# Editing a nanobody against a plasmid stabilization protein

Our target was a plasmid stabilization protein from Hyphomicrobiales.

Target sequence: MKLTPTKPFLRDLKGLSKTDAYAVAEAMALFMREPHTRGLNFEKVTSRSGYFTIRGTYSIRVLLFQDGREDYSAVAVGNHDYIYASYFKK

Starting nanobody, numbered sequentially rather than by an antibody scheme: QVQLQESGGGLVQPGGSLRLSCAASGFDLDDDFLSWVRQAPGEGREWVSSIIGFIDFKYYADSVKGRFTIARDNVKNTLYLLMDSLKSDDTAVYYCAKIDADYDPPIDFDYWGQGTQVTVSS

Structure prediction before any mutation:
């Protein structure tokens, strides 16, 4: 699996504590190796085609977009409400 | 203006070591996501390693893990790739790259250096 951060994702990430940002980065590295690891909770966003989420921490989700069969972009990171309310009103 | 300039490539024997450098200007390494990508003759681009600058988080392709180390020097604004235990499969042109686009799929790296050749042969 390939996972590429985007500029919006990097801006979101800089808004987190360093501890949370590091945990998110570790989750992204784990996704690239073992995407179906239980703790990642890799799942489709049913309300919008091509989007998925993984768990960065207990309370932090990473929004992914599938660019290809094994290619994903990280497009946002934040709590559940941020991910679904802010990003999808676009 | 963003500029990336790779250097440090060369000819080495299998098992040898090299340090590649990527001098960066026009942006701060701490604010960005930086990558090393390589391309062997007649092949597509292969991602090698990346760093998330502001948390100093480093990660690697499985093919290079344990042999290569990505590093940076913020004073010189320079990215490095320390390559150990080189194999013939590592022969490629090595590029440093960054993204700069706002999100719109598809995503690709927006800025590349000119590349530096690494050749591993006996």
């Amino acid at each position: 699996m390939k996972l590429t951060p985007t500029k919006p994702f990097l801006r979101d990430l800089k808004g987190l504590s360093k501890t949370d940002a590091y945990a998110v980065a570790e989750a992204m590295a784990l996704f690239m190796r073992e995407p179906h690891t239980r703790g990642l909770n890799f799942e489709k966003v049913t309300s919008r085609s091509g989007y998925f989420t993984i768990r960065g921490t207990y309370s932090i989700r990473v929004l992914l977009f599938q660019d290809g069969r094994e290619d994903y972009s990280a497009v946002a990171v934040g709590n559940h409400d941020y991910i679904y309310a802010s990003y999808f009103k676009k | 203006q963003v500029q990336l300039q790779e250097s440090g490539g060369g000819l080495v024997q299998p098992g040898g070591s090299l340090r590649l450098s990527c001098a960066a200007s026009g942006f701060d390494l701490d604010d960005d996501f930086l990558s090393w990508v390589r391309q062997a003759p007649g092949e597509g681009r292969e991602w090698v390693s990346s760093i998330i600058g502001f948390i100093d988080f480093k990660y690697y392709a499985d093919s290079v893990k344990g042999r290569f180390t990505i590093a940076r020097d913020n004073v010189k604004n320079t990215l490095y790739l320390l390559m150990d235990s080189l194999k013939s499969d590592d022969t490629a042109v090595y590029y440093c790259a960054k993204i700069d686009a706002d999100y719109d799929p598809p995503i690709d790296f927006d800025y590349w250096g000119q590349g530096t050749q690494v050749t591993v042969s006996s």

Every structure and outcome you'll meet here was computed, and none was measured.

## Variant 1

Following Phe33Val, Phe54Trp, Phe57Ser and Tyr103Ala, the complex showed far weaker predicted binding than the starting design, our first reference. The original rings had covered target residues including Leu10, Leu13, Tyr22 and Pro8. No reliable pose emerged, so we couldn't assign the damage.

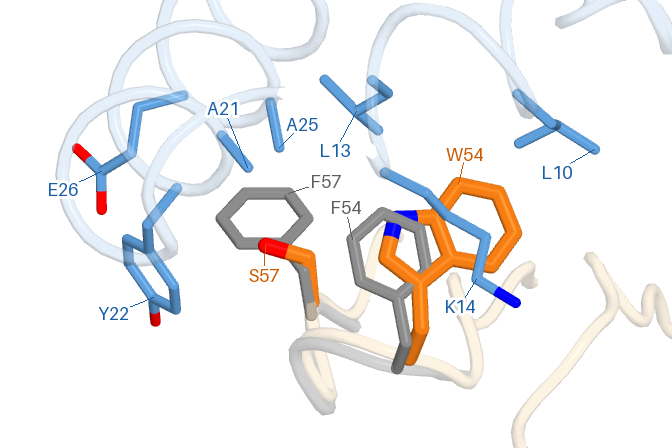
Phe54Trp and Phe57Ser overlaid on the earlier pose near target Leu13, Lys14 and Tyr22, with old side chains gray, new ones orange and target residues blue. Throughout, dashed lines are the polar contacts of just the one model drawn; the text counts only contacts that most of the models share.

## Variant 2

Asp31Gln, Phe54Tyr, Ile55Tyr and Phe57Lys on this target: a large predicted impairment. Asp31 had formed a salt bridge with target Lys14, while the other three, in the CDR2 loop, lay against the target's helices. Added polarity may have suited that surface poorly, but the pose was too uncertain to tell.

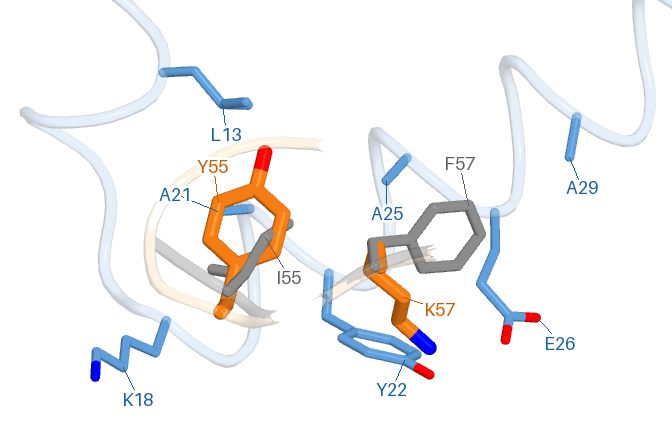
Ile55Tyr and Phe57Lys overlaid on the earlier pose, near target Ala21, Tyr22 and Glu26.

## Variant 3

With Phe57Ile, Asp100Lys, Ala101Lys and Pro105Asn, predicted binding went down sharply, again without a trustworthy pose. Asp100 had paired with target Lys7, and Ala101 had grazed it. Lysines there plausibly turned attraction into repulsion, although the Phe57 ring was gone too.

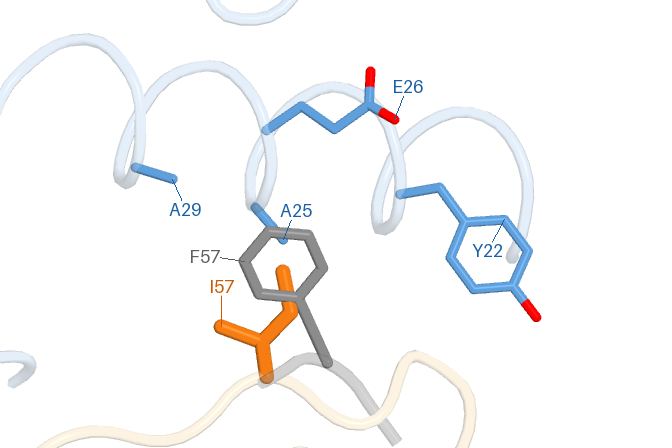
Phe57Ile beside target Tyr22, Ala25, Glu26 and Ala29.

## Variant 4

The predicted effect of Phe54Trp and Ala101Ile was much stronger binding. Trp54 kept the contacts with target Leu13 and Lys14. In the CDR3 loop, Ile101 reached target Leu10 and Arg11, with a backbone hydrogen bond to the latter.

The pose shifted, and binder Asp100 traded its salt bridge to target Lys7 for a backbone hydrogen bond. Burying more hydrophobic surface probably helped, though neither edit was tested alone. Both entered the new reference.

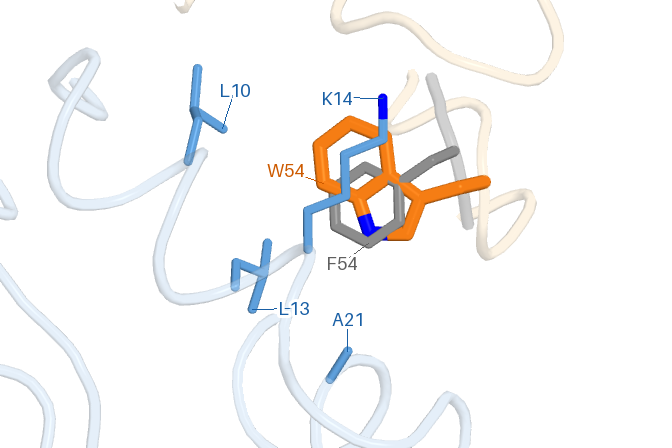
Phe54Trp among target Leu10, Leu13, Lys14 and Ala21.

## Variant 5

Here's what Phe33Leu, Trp54Val, Ile55Val and Tyr103Asp did: they greatly lowered predicted affinity. In a shifted pose, Leu33 lost target Pro5, Val54 lost target Lys14, and Asp103 lacked the backbone hydrogen bond to target Lys7. The smaller side chains apparently filled the site less well.

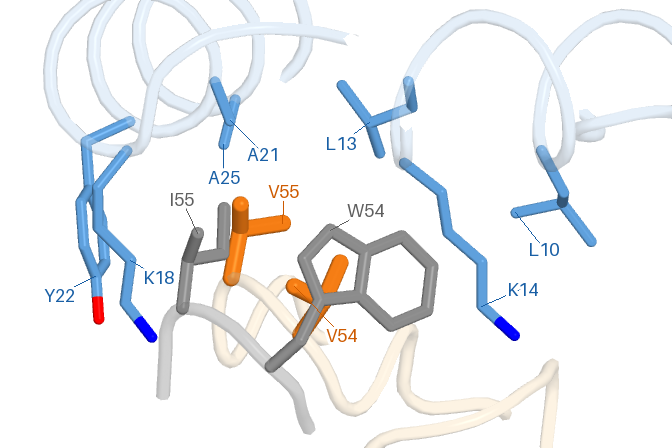
Ile55Val and Trp54Val near target Leu13, Lys14, Ala21 and Tyr22.

## Variant 6

Versus the reference, a variant with Ile55Phe, Ile101Glu, Asp104Glu and Asp110Tyr was predicted to bind far worse. The pose moved, Glu101 left target Leu10 and Arg11, and Tyr110 gave up a salt bridge to target Lys7. A carboxylate was probably a poor substitute for isoleucine against leucine, even with arginine nearby.

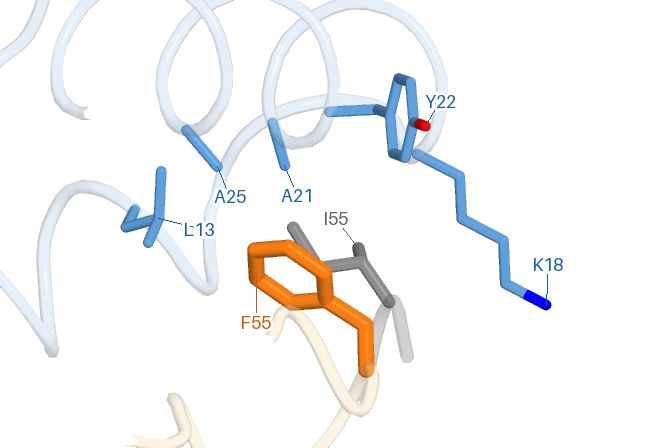
Ile55Phe near target Leu13, Ala21 and Ala25.

## Variant 7

Following Asp102Asn, Pro105Asp, Pro106Tyr and Asp108Gly, the complex showed improved predicted binding. Asp105 formed a salt bridge with target Lys7. Tyr106 settled against target Thr6 and Pro8 and bonded backbone to backbone with that lysine.

Remember that proline has no backbone NH and restricts a loop's shape, so replacing it may have let CDR3 fit more closely. All four edits were carried forward.

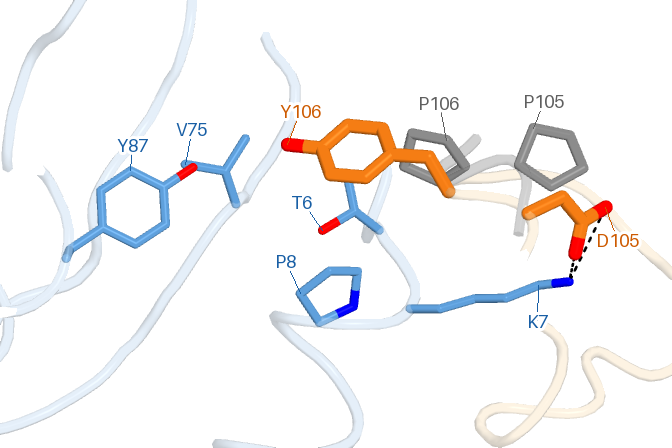
Pro106Tyr and Pro105Asp beside target Thr6, Lys7 and Pro8.

## Variant 8

For Ile55Tyr, Tyr59Trp, Ile99Tyr and Ile107Arg, the prediction was a large impairment. Arg107 gained a salt bridge with target Asp67, and Tyr99 a hydrogen bond to the backbone of target Pro5. But Tyr55 lost target Lys18, and binder Ile52 and Trp54 both came off target Leu13. The new polar bonds apparently couldn't repay the disturbed CDR2 packing.

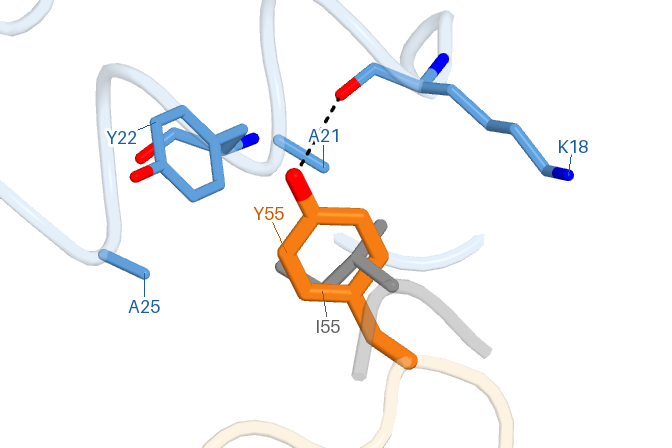
Ile55Tyr beside target Lys18, Ala21, Tyr22 and Ala25.

## Variant 9

With Phe33Val and Phe57Ser, predicted binding dropped steeply. Phe57 had spanned target Tyr22, Ala25, Glu26 and Ala29, a helix face where small alanines leave room for a ring. Serine only brushed it. Val33 also lost target Pro5, so either missing ring could have mattered.

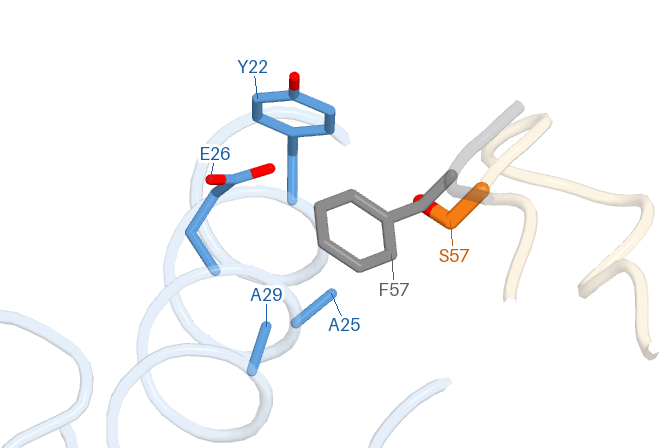
Phe57Ser facing target Tyr22, Ala25, Glu26 and Ala29.

## Variant 10

The expected effect of Ile99Met, Tyr103Ala, Asp105Tyr and Ile107Tyr was stronger binding. Tyr107 kept contact with target Thr6 and hydrogen-bonded to target Ser73, while binder Tyr107 and Gly108 gained backbone hydrogen bonds to target Lys7. Met99, Ala103 and Tyr105 lay against that lysine, and Ala103 added a backbone hydrogen bond to target Arg11.

Together, these contacts seemingly outweighed the lost Asp105 salt bridge. This variant became the reference.

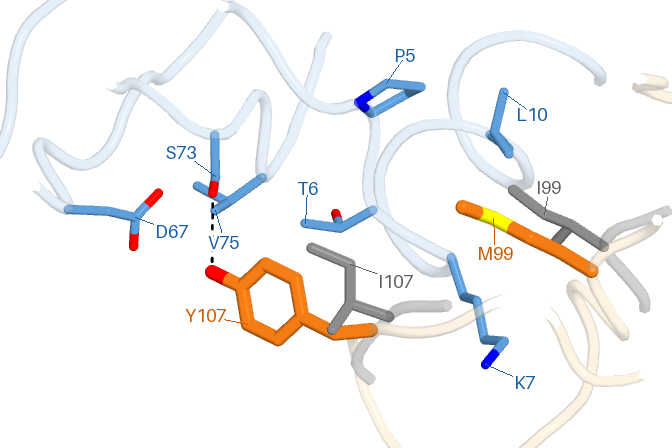
Ile107Tyr and Ile99Met near target Thr6, Lys7 and Ser73.

## Variant 11

Here's what Asp100Ala, Tyr106Phe, Tyr107Glu and Gly108Asp did: they lowered predicted affinity. Both tyrosines had rested on target Thr6 and bonded to target Lys7, and neither replacement held a lasting contact. That stretch of CDR3 seemed to have let go, although Asp108 retained its backbone hydrogen bond.

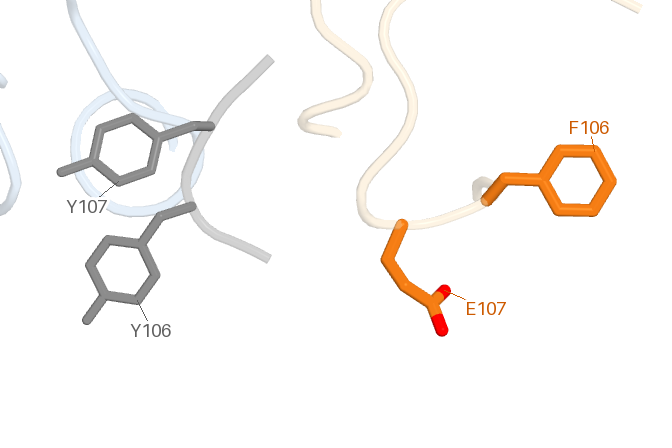
Tyr106Phe and Tyr107Glu, with the old binder overlaid on the new pose and no target residue near enough to draw.

## Variant 12

Against the reference, the variant carrying Phe57Met, Ile101Val, Tyr105Gln and Tyr107Asn was predicted to bind much worse. Met57 retained only target Ala25, Gln105 left target Lys7, and Asn107 lost the hydrogen bonds to target Lys7 and Ser73. Val101 preserved its contacts, which made the missing rings the likelier cause.

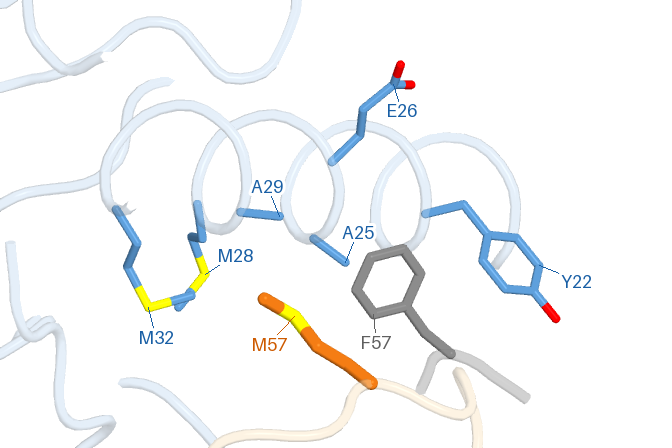
Phe57Met near target Tyr22, Ala25, Ala29 and Met32.

## Variant 13

Following Phe57Arg and Gly108Gln, modelled binding was severely impaired. Arg57 made a salt bridge with target Glu26 but lost target Ala29. Gln108 kept its backbone hydrogen bond, yet binder Ala103, Tyr105 and Tyr106 each lost contact with a partner. Either edit could have been responsible; notice that the new charge pair didn't rescue the variant.

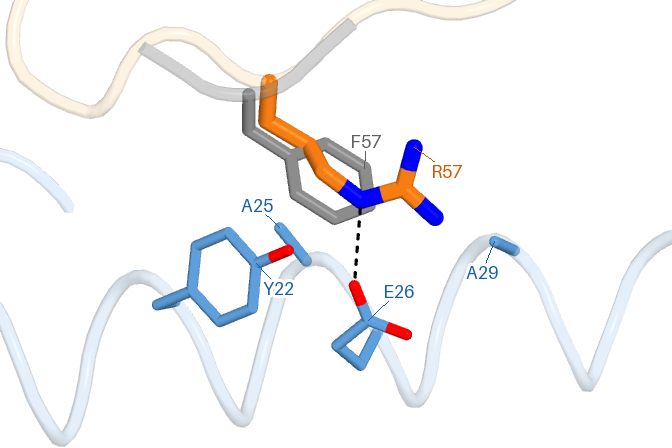
Phe57Arg beside target Tyr22, Ala25, Glu26 and Ala29.

## Variant 14

Asn102Asp and Tyr106Glu on this target: a predicted wash, so the reference stayed. Position 102 only skimmed target Arg11 either way. Glu106 gave up target Thr6 and Val75 but kept target Pro8 and the backbone bond with target Lys7. That suggested the backbone mattered more here than the ring.

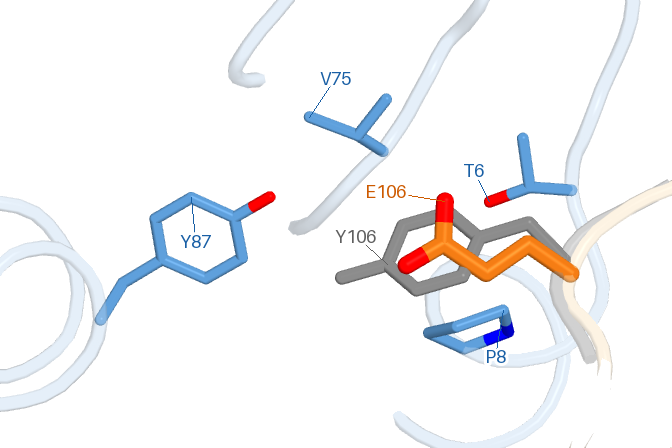
Tyr106Glu near target Thr6, Pro8, Val75 and Tyr87.

## Variant 15

With Phe57Ser and Ile101Gly, predicted binding fell a long way. Ser57 scarcely reached target Ala25. Gly101 kept its backbone hydrogen bond to target Arg11 but had no side chain to lay against it or target Leu10. Packing was lost in both loops, which probably explained the fall.

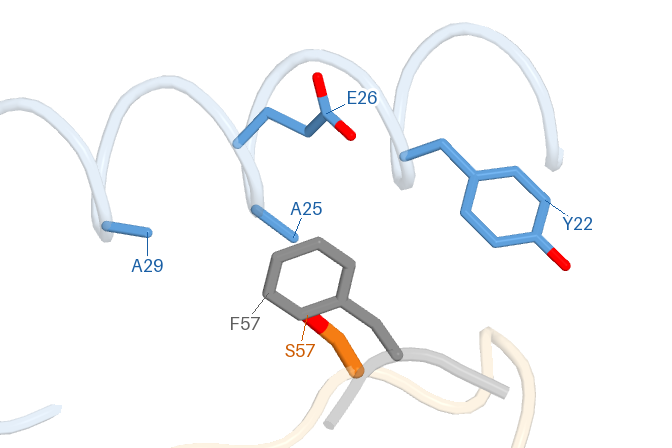
Phe57Ser opposite target Tyr22, Ala25, Glu26 and Ala29.

## Variant 16

The computed effect of Gly53Ser, Phe57Ala, Asn102Asp and Tyr105Asp was weaker binding. Ser53 found no stable partner, and Ala57 surrendered most of the ring's contacts. Asp105 restored the salt bridge with target Lys7. That may have softened the loss, but the contacts didn't settle why it was milder than in other variants lacking Phe57.

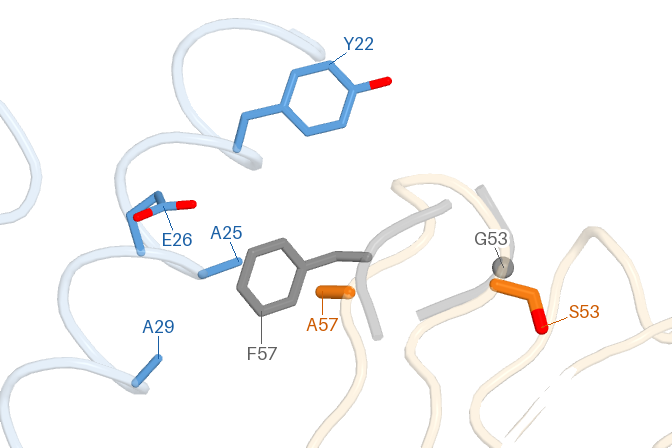
Phe57Ala and Gly53Ser with target Tyr22, Ala25, Glu26 and Ala29.

## Variant 17

Here's what Phe33Ile, Ile101Ala, Tyr105Gln and Tyr106Phe did: they reduced predicted affinity. Ile33 lost target Pro5, and Ala101 no longer rested against target Arg11, though its backbone hydrogen bond survived. Phe106 kept all of tyrosine's contacts, so the missing hydroxyl alone probably hadn't detached that residue in variant 11.

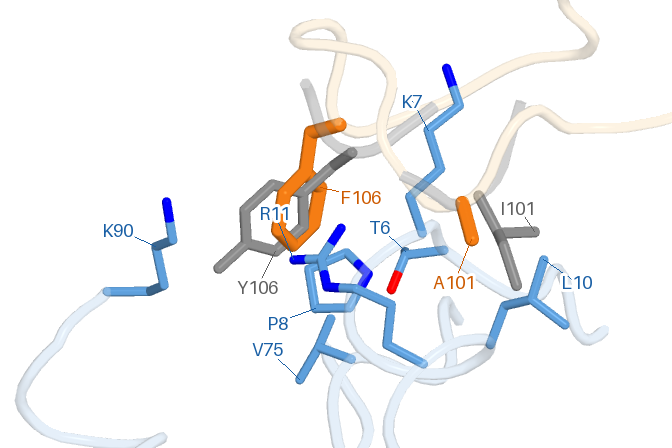
Tyr106Phe and Ile101Ala near target Thr6, Pro8, Leu10 and Arg11.

## What this target wants from a binder

The best design was variant 10, which built on variants 4 and 7. It had a confidently modelled interface and was predicted to bind far better than the start.

Final sequence: QVQLQESGGGLVQPGGSLRLSCAASGFDLDDDFLSWVRQAPGEGREWVSSIIGWIDFKYYADSVKGRFTIARDNVKNTLYLLMDSLKSDDTAVYYCAKMDINADYYYGFDYWGQGTQVTVSS

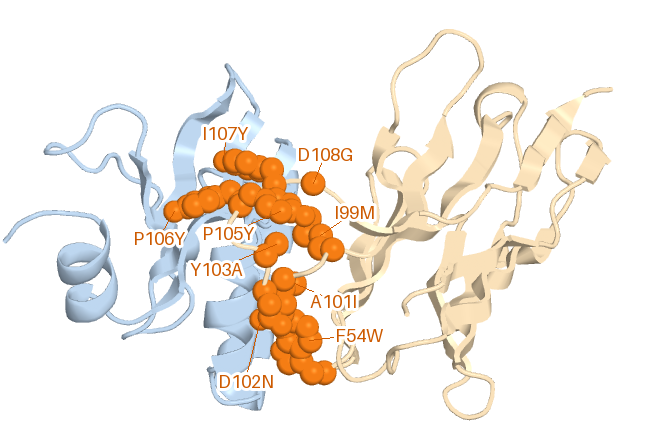
The whole final complex, with the target pale blue, the binder pale orange and side chains that differ from the start as orange spheres.

So what did the predictions favor? Edits always came in groups, so take each preference as an inference.

First, they favored hydrophobic coverage: binder Phe33 on target Pro5 and Leu10, binder Trp54 on target Leu13 and Lys14, and binder Ile55 and Phe57 along the target helix from Lys18 to Ala29. Every variant that replaced Phe33, Ile55 or Phe57 fared worse.

Second, they favored a close-fitting CDR3, with a branched hydrophobic Ile101 on target Leu10 and Arg11, a Tyr107 able to hydrogen-bond to target Ser73, and backbone hydrogen bonds around target Lys7, which also paired with binder Asp110. Binder positions 102 and 106 looked more tolerant, accepting acidic side chains together.

The things to avoid, by these predictions, were shrinking the binder's hydrophobic anchors, putting a ring at position 55, and placing charges at 57, 101 or 107, even where a salt bridge could form.